A nanobody against thioredoxin, mutation by mutation

The starting design was a nanobody modelled against a helical face of thioredoxin and the neighboring strand, with both its framework and its CDR loops making contact.

Target sequence: MKIEILGSGCSKCKELEKRAKEAISRKGLKIDVEHIYDNDKIIERNVFVTPALSIDGKVVVSGRVPSVDELLLLIK

Starting nanobody: QVQLVESGGGLVQAGDSLRLACAASGITDGIDVYGWFRQAPGKEREYIARINVGSGSAYYADSVKGRYTISRDNAKNTAYLQMNSLKPEDTANYYCAALEKYTSGGNPRYNLYWGQGTQVTVSS

Folding the sequences together gives this model.
Amino acid sequence: MKIEILGSGCSKCKELEKRAKEAISRKGLKIDVEHIYDNDKIIERNVFVTPALSIDGKVVVSGRVPSVDELLLLIK
Amino acid sequence: QVQLVESGGGLVQAGDSLRLACAASGITDGIDVYGWFRQAPGKEREYIARINVGSGSAYYADSVKGRYTISRDNAKNTAYLQMNSLKPEDTANYYCAALEKYTSGGNPRYNLYWGQGTQVTVSS
Repeated sequence: MKIEILGSGCSKCKELEKRAKEAISRKGLKIDVEHIYDNDKIIERNVFVTPALSIDGKVVVSGRVPSVDELLLLIK
Repeated sequence: QVQLVESGGGLVQAGDSLRLACAASGITDGIDVYGWFRQAPGKEREYIARINVGSGSAYYADSVKGRYTISRDNAKNTAYLQMNSLKPEDTANYYCAALEKYTSGGNPRYNLYWGQGTQVTVSS
């Protein structure tokens, strides 16, 4: 399982990364979270509003920071 | 708009079993995931189980693994939590959650819904 945060490193992007790491920790998973800053790569994934989160290359959230509870359900 | 109603809570003795149900209504786009959380008095809400509606794949927290089983009945839009070998420390308000999945602008999107909770009390 591969989790990516897409965005320019703004406060919302950092909060999303923090919450994603918290959800991973609560599930007992050992998954690295990668942060993609490159605007060209972000647009190629059809992400037009950041922050976004992808799971195995599929964007599942964009334009908002989901709660830890929502992330616990999204990360399978 | 999705509404979730939990049922099946109650007072039981240690070692007993209970089955919780979570009935979903008002579904527009389809439920992707059902989840169960619980909150004991004075404690943070605990994520305990999840089922993917399509695959039937399930996750369980270590605190309940081997004792609880999550399932769903897609025809009834209902998730179940079978709780066996109940202990006093399982006493909590149990919440159902659901992720409704829809597509917007070519991307999957999710709405999170919560039930009101059902109380489970396990006496020794």

Numbering runs sequentially along each chain, not by an antibody scheme. Nanobody Val33, Phe37, Tyr47 and Leu99 gathered around target Leu73, while framework Arg45 formed a salt bridge with target Asp69. CDR2 faced the target's Lys27 and Lys76, and CDR3 reached across to its Val60 and Arg64. All structures and binding effects here are model predictions, and experiments might show otherwise. Each variant was built on, and compared with, the best design so far, called the reference.

1. R50D and R109Q changed an arginine that lay against target Leu73 and Lys76, close to Lys27, and another that grazed target Ser62. The pair was predicted to be strongly favorable for binding and became the reference. Asp50 formed salt bridges with both target lysines, while Gln109 stayed peripheral. Turning repulsion into attraction probably mattered most, though neither mutation was tried alone.

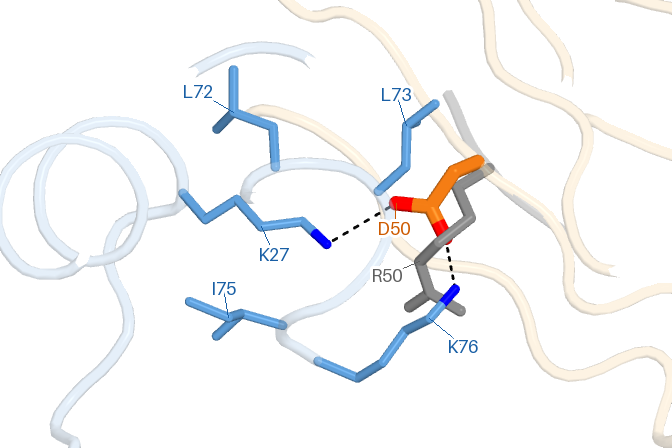
R50D near target Lys27, Leu73 and Lys76, with the old side chain gray, the new one orange and target residues blue. These views use one predicted model apiece and draw its polar contacts as dashes; some don't hold up in repeat predictions, and the text doesn't count them.

2. L99K and Y110W replaced a leucine touching target Glu70, Leu73 and Leu74 and a tyrosine touching target Val60 and Leu74. Predicted binding was far looser than the reference's. No reliable pose emerged; a charge among leucines or an oversized ring could have been responsible.

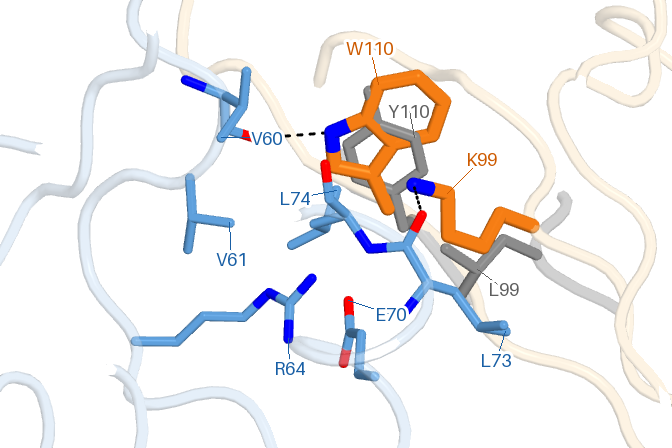
Y110W and L99K with target Val60, Glu70, Leu73 and Leu74.

3. Y59W and L99V altered Tyr59, now resting on target Lys76, and the same Leu99. The model found them strongly affinity-reducing. Trp59 hydrogen-bonded to the backbone of target Lys27, but Asp50 lost its bridge to target Lys76. Val99 kept only target Leu73, perhaps being too short to span the patch.

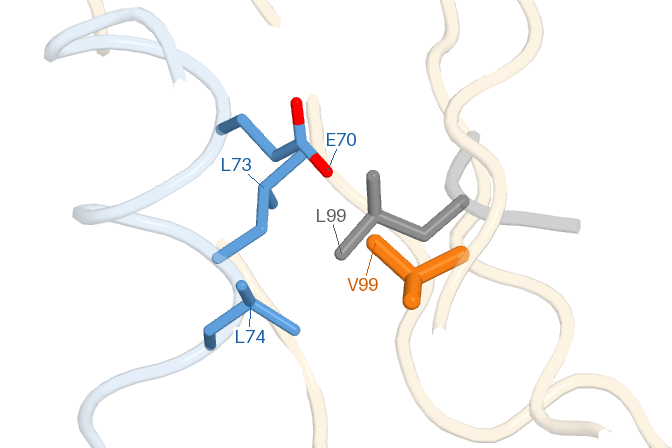
L99V with target Glu70, Leu73 and Leu74.

4. V33I and Y110V changed a valine on target Leu73 and the tyrosine on target Val60 and Leu74. They were computed to be highly favorable for binding and were carried forward. Ile33 stayed on Leu73, while Val110 met target Val61, Glu70 and Leu74 and made a backbone hydrogen bond to Arg64. Nanobody Pro108 and Gln109 gained hydrogen bonds to the backbone of target Ser62, suggesting that CDR3 had settled closer to the strand.

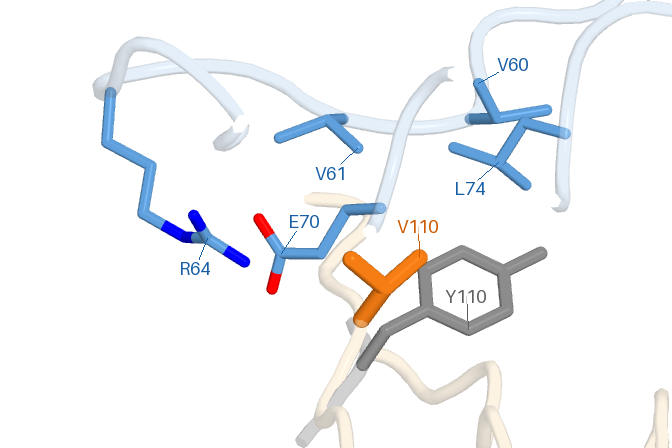
Y110V with target Val60, Val61, Arg64, Glu70 and Leu74.

5. Q109G and V110Y removed the glutamine bonded to target Ser62 and the valine against target Val61, Glu70 and Leu74. Predicted binding was on par with the reference, which stayed. Gly109 made a backbone hydrogen bond with target Val60, and Tyr110 held on to target Arg64 and Leu74. The loop could apparently accommodate tyrosine, at least beside glycine.

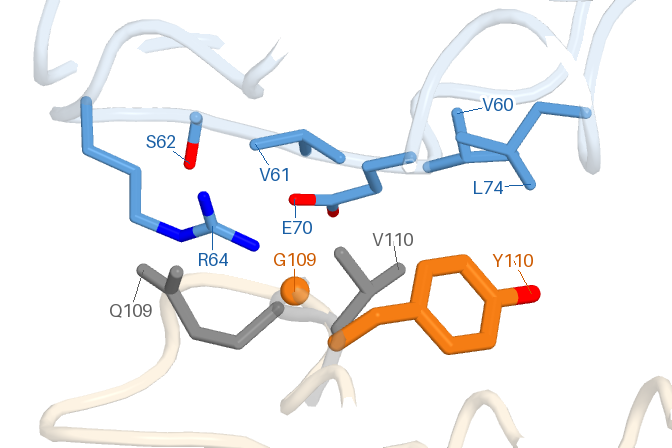
V110Y and Q109G with target Val60, Ser62, Arg64 and Leu74.

6. G30S and L112I changed a glycine with no steady contact and a leucine against target Asp69 and Glu70. The pair was predicted to be affinity-enhancing and became the reference. Ser30 remained uninvolved, whereas Ile112 added contact with target Leu73 and a backbone hydrogen bond to Glu70. Nanobody Phe37 and Tyr47 also gained contacts on that helix, although Leu99 left target Leu73. A better fit of the branched isoleucine is a plausible explanation.

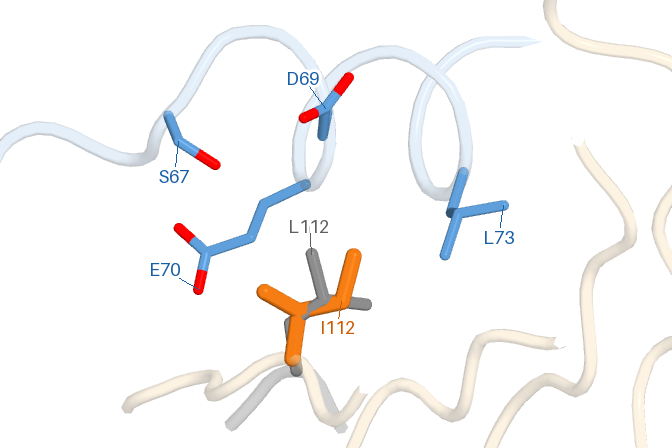
L112I with target Asp69, Glu70 and Leu73.

7. N107Q and V110D replaced an asparagine skimming target Val49 and Ser62 and the valine against target Val61 and Glu70. The prediction was strongly unfavorable for binding. Gln107 only brushed target Arg64. Asp110 formed a salt bridge with Arg64 and hydrogen bonds with target Ser67, but sat near the like-charged Glu70, and Ile112 lost its backbone bond. The new polar contacts probably could not repay the repulsion and lost packing.

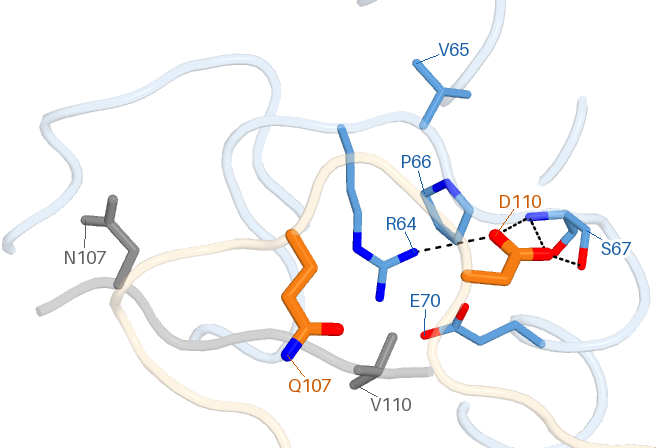
V110D and N107Q near target Arg64, Ser67 and Glu70, with the old binder laid onto the new pose.

8. D50Y and V110Q changed the aspartate bridging target Lys27 and Lys76 and the valine on target Val61 and Glu70. The variant was expected to bind far more loosely than the reference. It could not be placed with confidence, perhaps because both a charge pairing and a nonpolar contact had been removed.

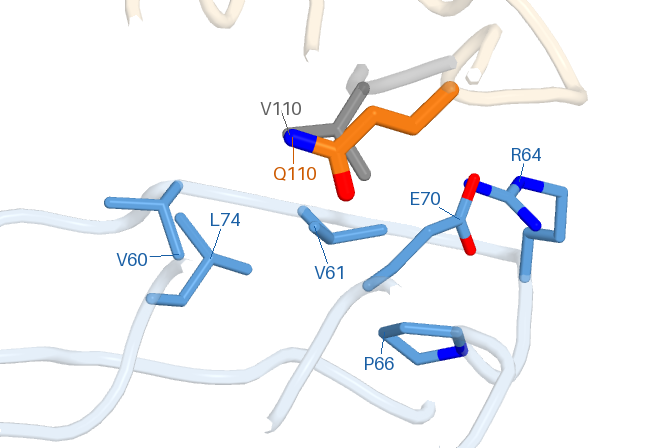
V110Q near target Val61, Arg64 and Glu70, with the variant laid onto the earlier design's pose.

9. Y59L and N107D altered the tyrosine on target Lys76 and the asparagine near target Val49 and Ser62. They were modelled as affinity-reducing. Both new residues kept the old partners, but nanobody Phe37 lost target Leu72 and Tyr47 lost target Leu73. The local contacts did not explain that shift.

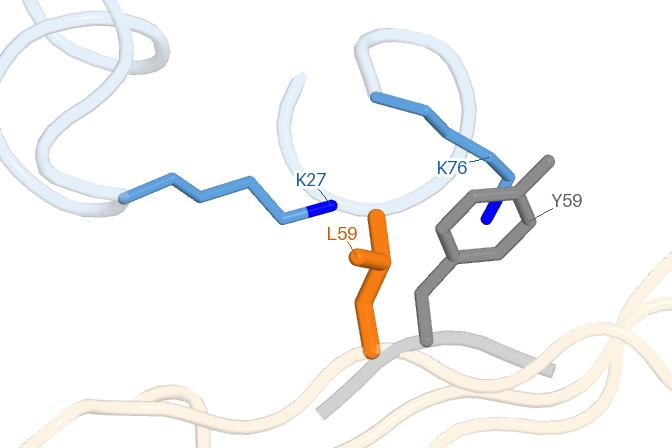
Y59L with target Lys27 and Lys76.

10. K101Y and V110K replaced a lysine just reaching target Val60 and Leu74 and the valine on target Val61 and Glu70. The pair was predicted to be highly unfavorable for binding. No dependable pose resulted. Lys110 might have brought an unwelcome charge near target Val61 and Arg64, though Tyr101 could have contributed.

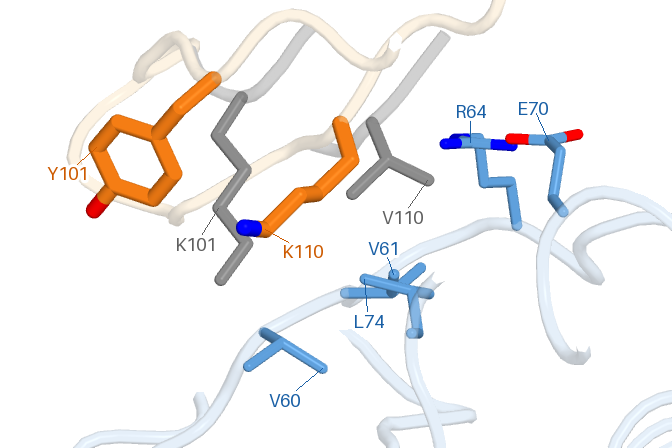
V110K and K101Y with target Val60, Val61, Arg64 and Leu74.

11. Q109T and V110F changed the glutamine bonded to target Ser62 and, again, the valine on target Val61 and Glu70. Predicted binding was looser than the reference's. Thr109 bonded to target Arg64, and Phe110 lay on target Val60 and Leu74, as the original tyrosine had. Ile112 lost its backbone bond and its contact with target Leu73, suggesting that the changes had disturbed the rest of the loop.

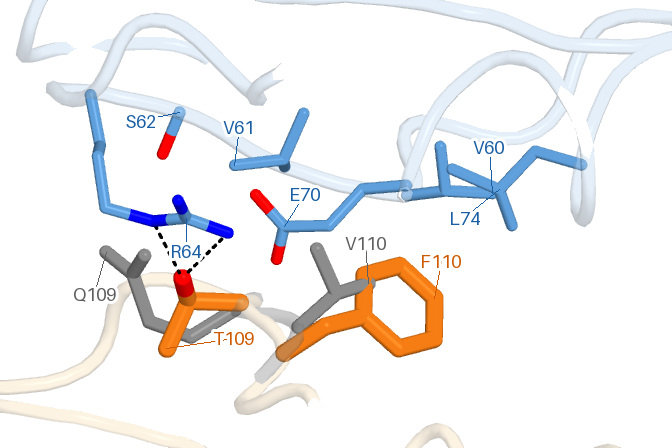
V110F and Q109T with target Val60, Ser62, Arg64 and Leu74.

12. Q109M and I112Q replaced that glutamine and the isoleucine lying along target Asp69, Glu70 and Leu73. They were computed to be sharply affinity-reducing. The pose was too uncertain to read, but methionine cannot replicate glutamine's hydrogen bonding, and Gln112 may have been too polar for target Leu73.

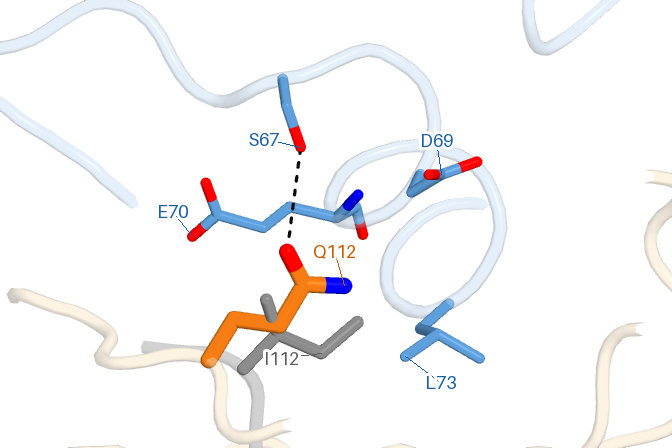
I112Q with target Asp69, Glu70 and Leu73.

13. L99V and P108T changed the leucine on target Glu70 and Leu74 and a proline that covered target Val59, Val60 and Ser62, its backbone bonded to Ser62. The prediction was very unfavorable for binding. Val99 again reached only target Leu73. Thr108 merely grazed the strand, and Val110 lost target Val61, despite new hydrogen bonds from nanobody Asn107 and Gln109. Proline's rigid ring had probably helped seat the loop.

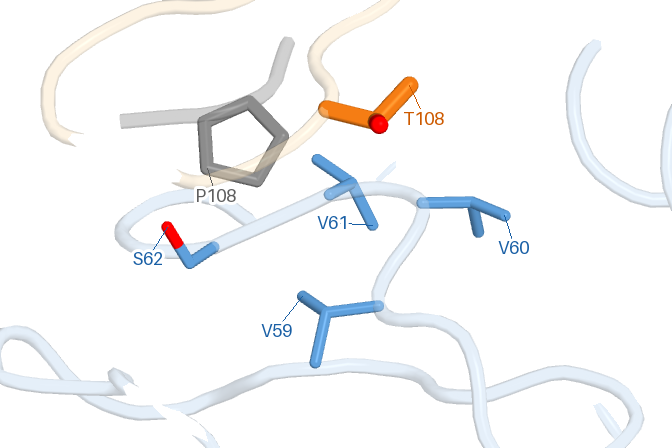
P108T with target Val59, Val60, Val61 and Ser62.

14. I33Y and Y59E altered the isoleucine on target Leu73 and the tyrosine on target Lys76. The variant was expected to bind more loosely than the reference. Tyr33 exchanged Leu73 for Lys76, and Glu59 formed no salt bridge with that lysine. Nanobody Phe37 and Tyr47 also lost leucine contacts, so poorer hydrophobic packing was a likely cause.

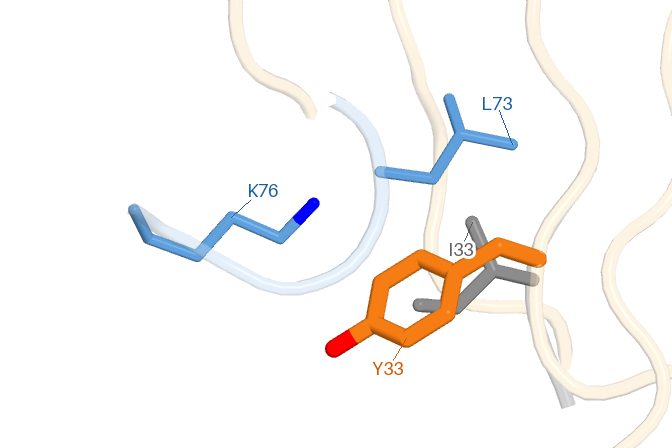
I33Y with target Leu73 and Lys76.

15. G35M and D50N changed a glycine at the edge of target Leu73 and the aspartate between target Lys27 and Lys76. They were predicted to be strongly affinity-reducing. The model found no convincing pose. Asparagine keeps aspartate's shape without its charge, but crowding by methionine was also possible.

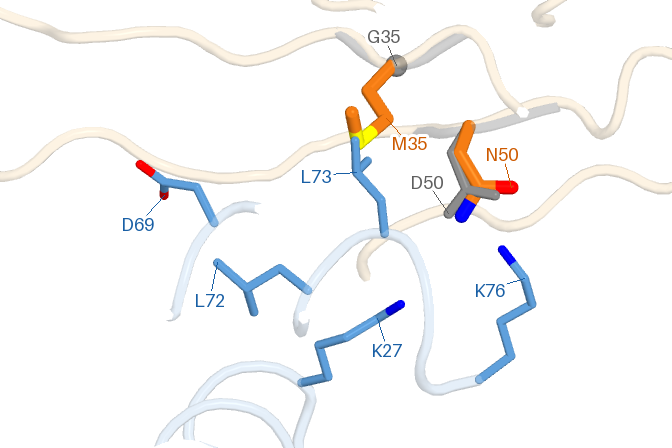
D50N and G35M near target Lys27, Leu73 and Lys76, with the variant laid onto the earlier design's pose.

16. D50W and V110S replaced the same aspartate and the valine on target Val61 and Glu70. The pair was computed to be strongly unfavorable for binding. Placement was again unreliable; tryptophan cannot form salt bridges, and serine offers little nonpolar surface.

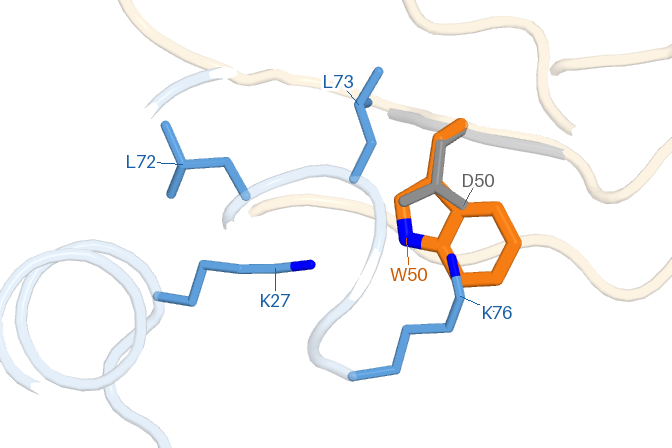
D50W near target Lys27 and Lys76, with the variant laid onto the earlier design's pose.

17. N107L and V110A changed the asparagine near target Val49 and Ser62 and that same valine. Predicted binding was far looser than the reference's. Leu107 made fuller contact with Val49 and Ser62, but Ala110 retained only its backbone bond to target Arg64, and Ile112 lost its bond to target Glu70. Alanine was probably too small to fill the site.

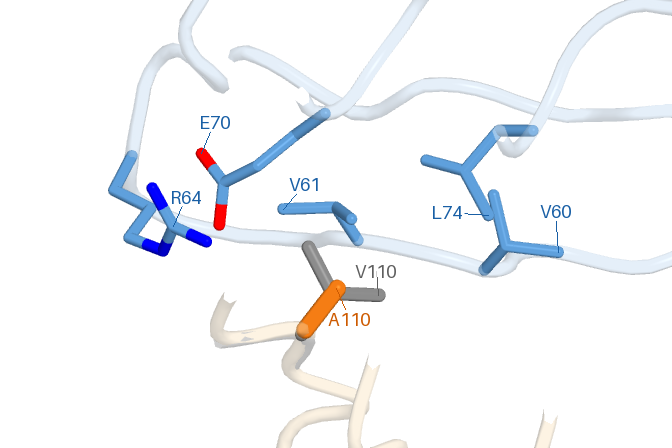
V110A with target Val61, Arg64, Glu70 and Leu74.

The best design was variant 6, carrying G30S, V33I, R50D, R109Q, Y110V and L112I. It had a confidently modelled interface and was predicted to bind far better than the start.

Final nanobody: QVQLVESGGGLVQAGDSLRLACAASGITDSIDIYGWFRQAPGKEREYIADINVGSGSAYYADSVKGRYTISRDNAKNTAYLQMNSLKPEDTANYYCAALEKYTSGGNPQVNIYWGQGTQVTVSS

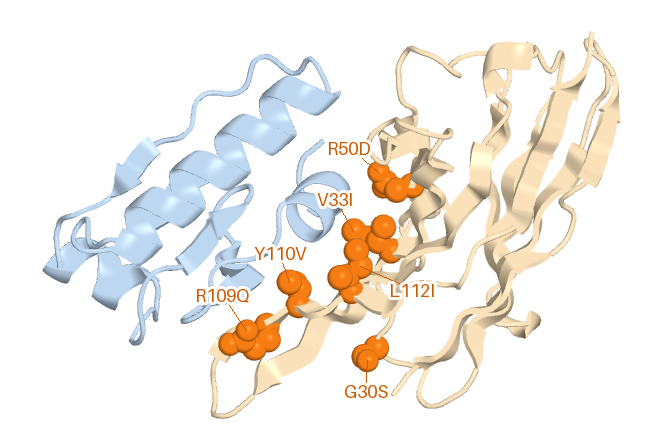
The final complex, with the target pale blue, the nanobody pale orange and side chains that differ from the start as orange spheres.

Because mutations came in pairs, preferences at single positions remain inferences. The predictions favor an acidic residue at nanobody position 50, between target Lys27 and Lys76, with Tyr59 alongside. They favor hydrophobic cover for target Leu72, Leu73 and Leu74 from Ile33, Phe37, Tyr47, Leu99 and Ile112, with Arg45 and Trp114 meeting target Asp69. Along the target strand they favor Pro108 and Gln109 bonding to the Ser62 backbone, followed by a compact nonpolar valine at 110, where tyrosine was also tolerated beside Gly109. They argue against losing the negative charge at 50, shortening or charging 99, removing the proline at 108, or making 110 tiny, polar or charged.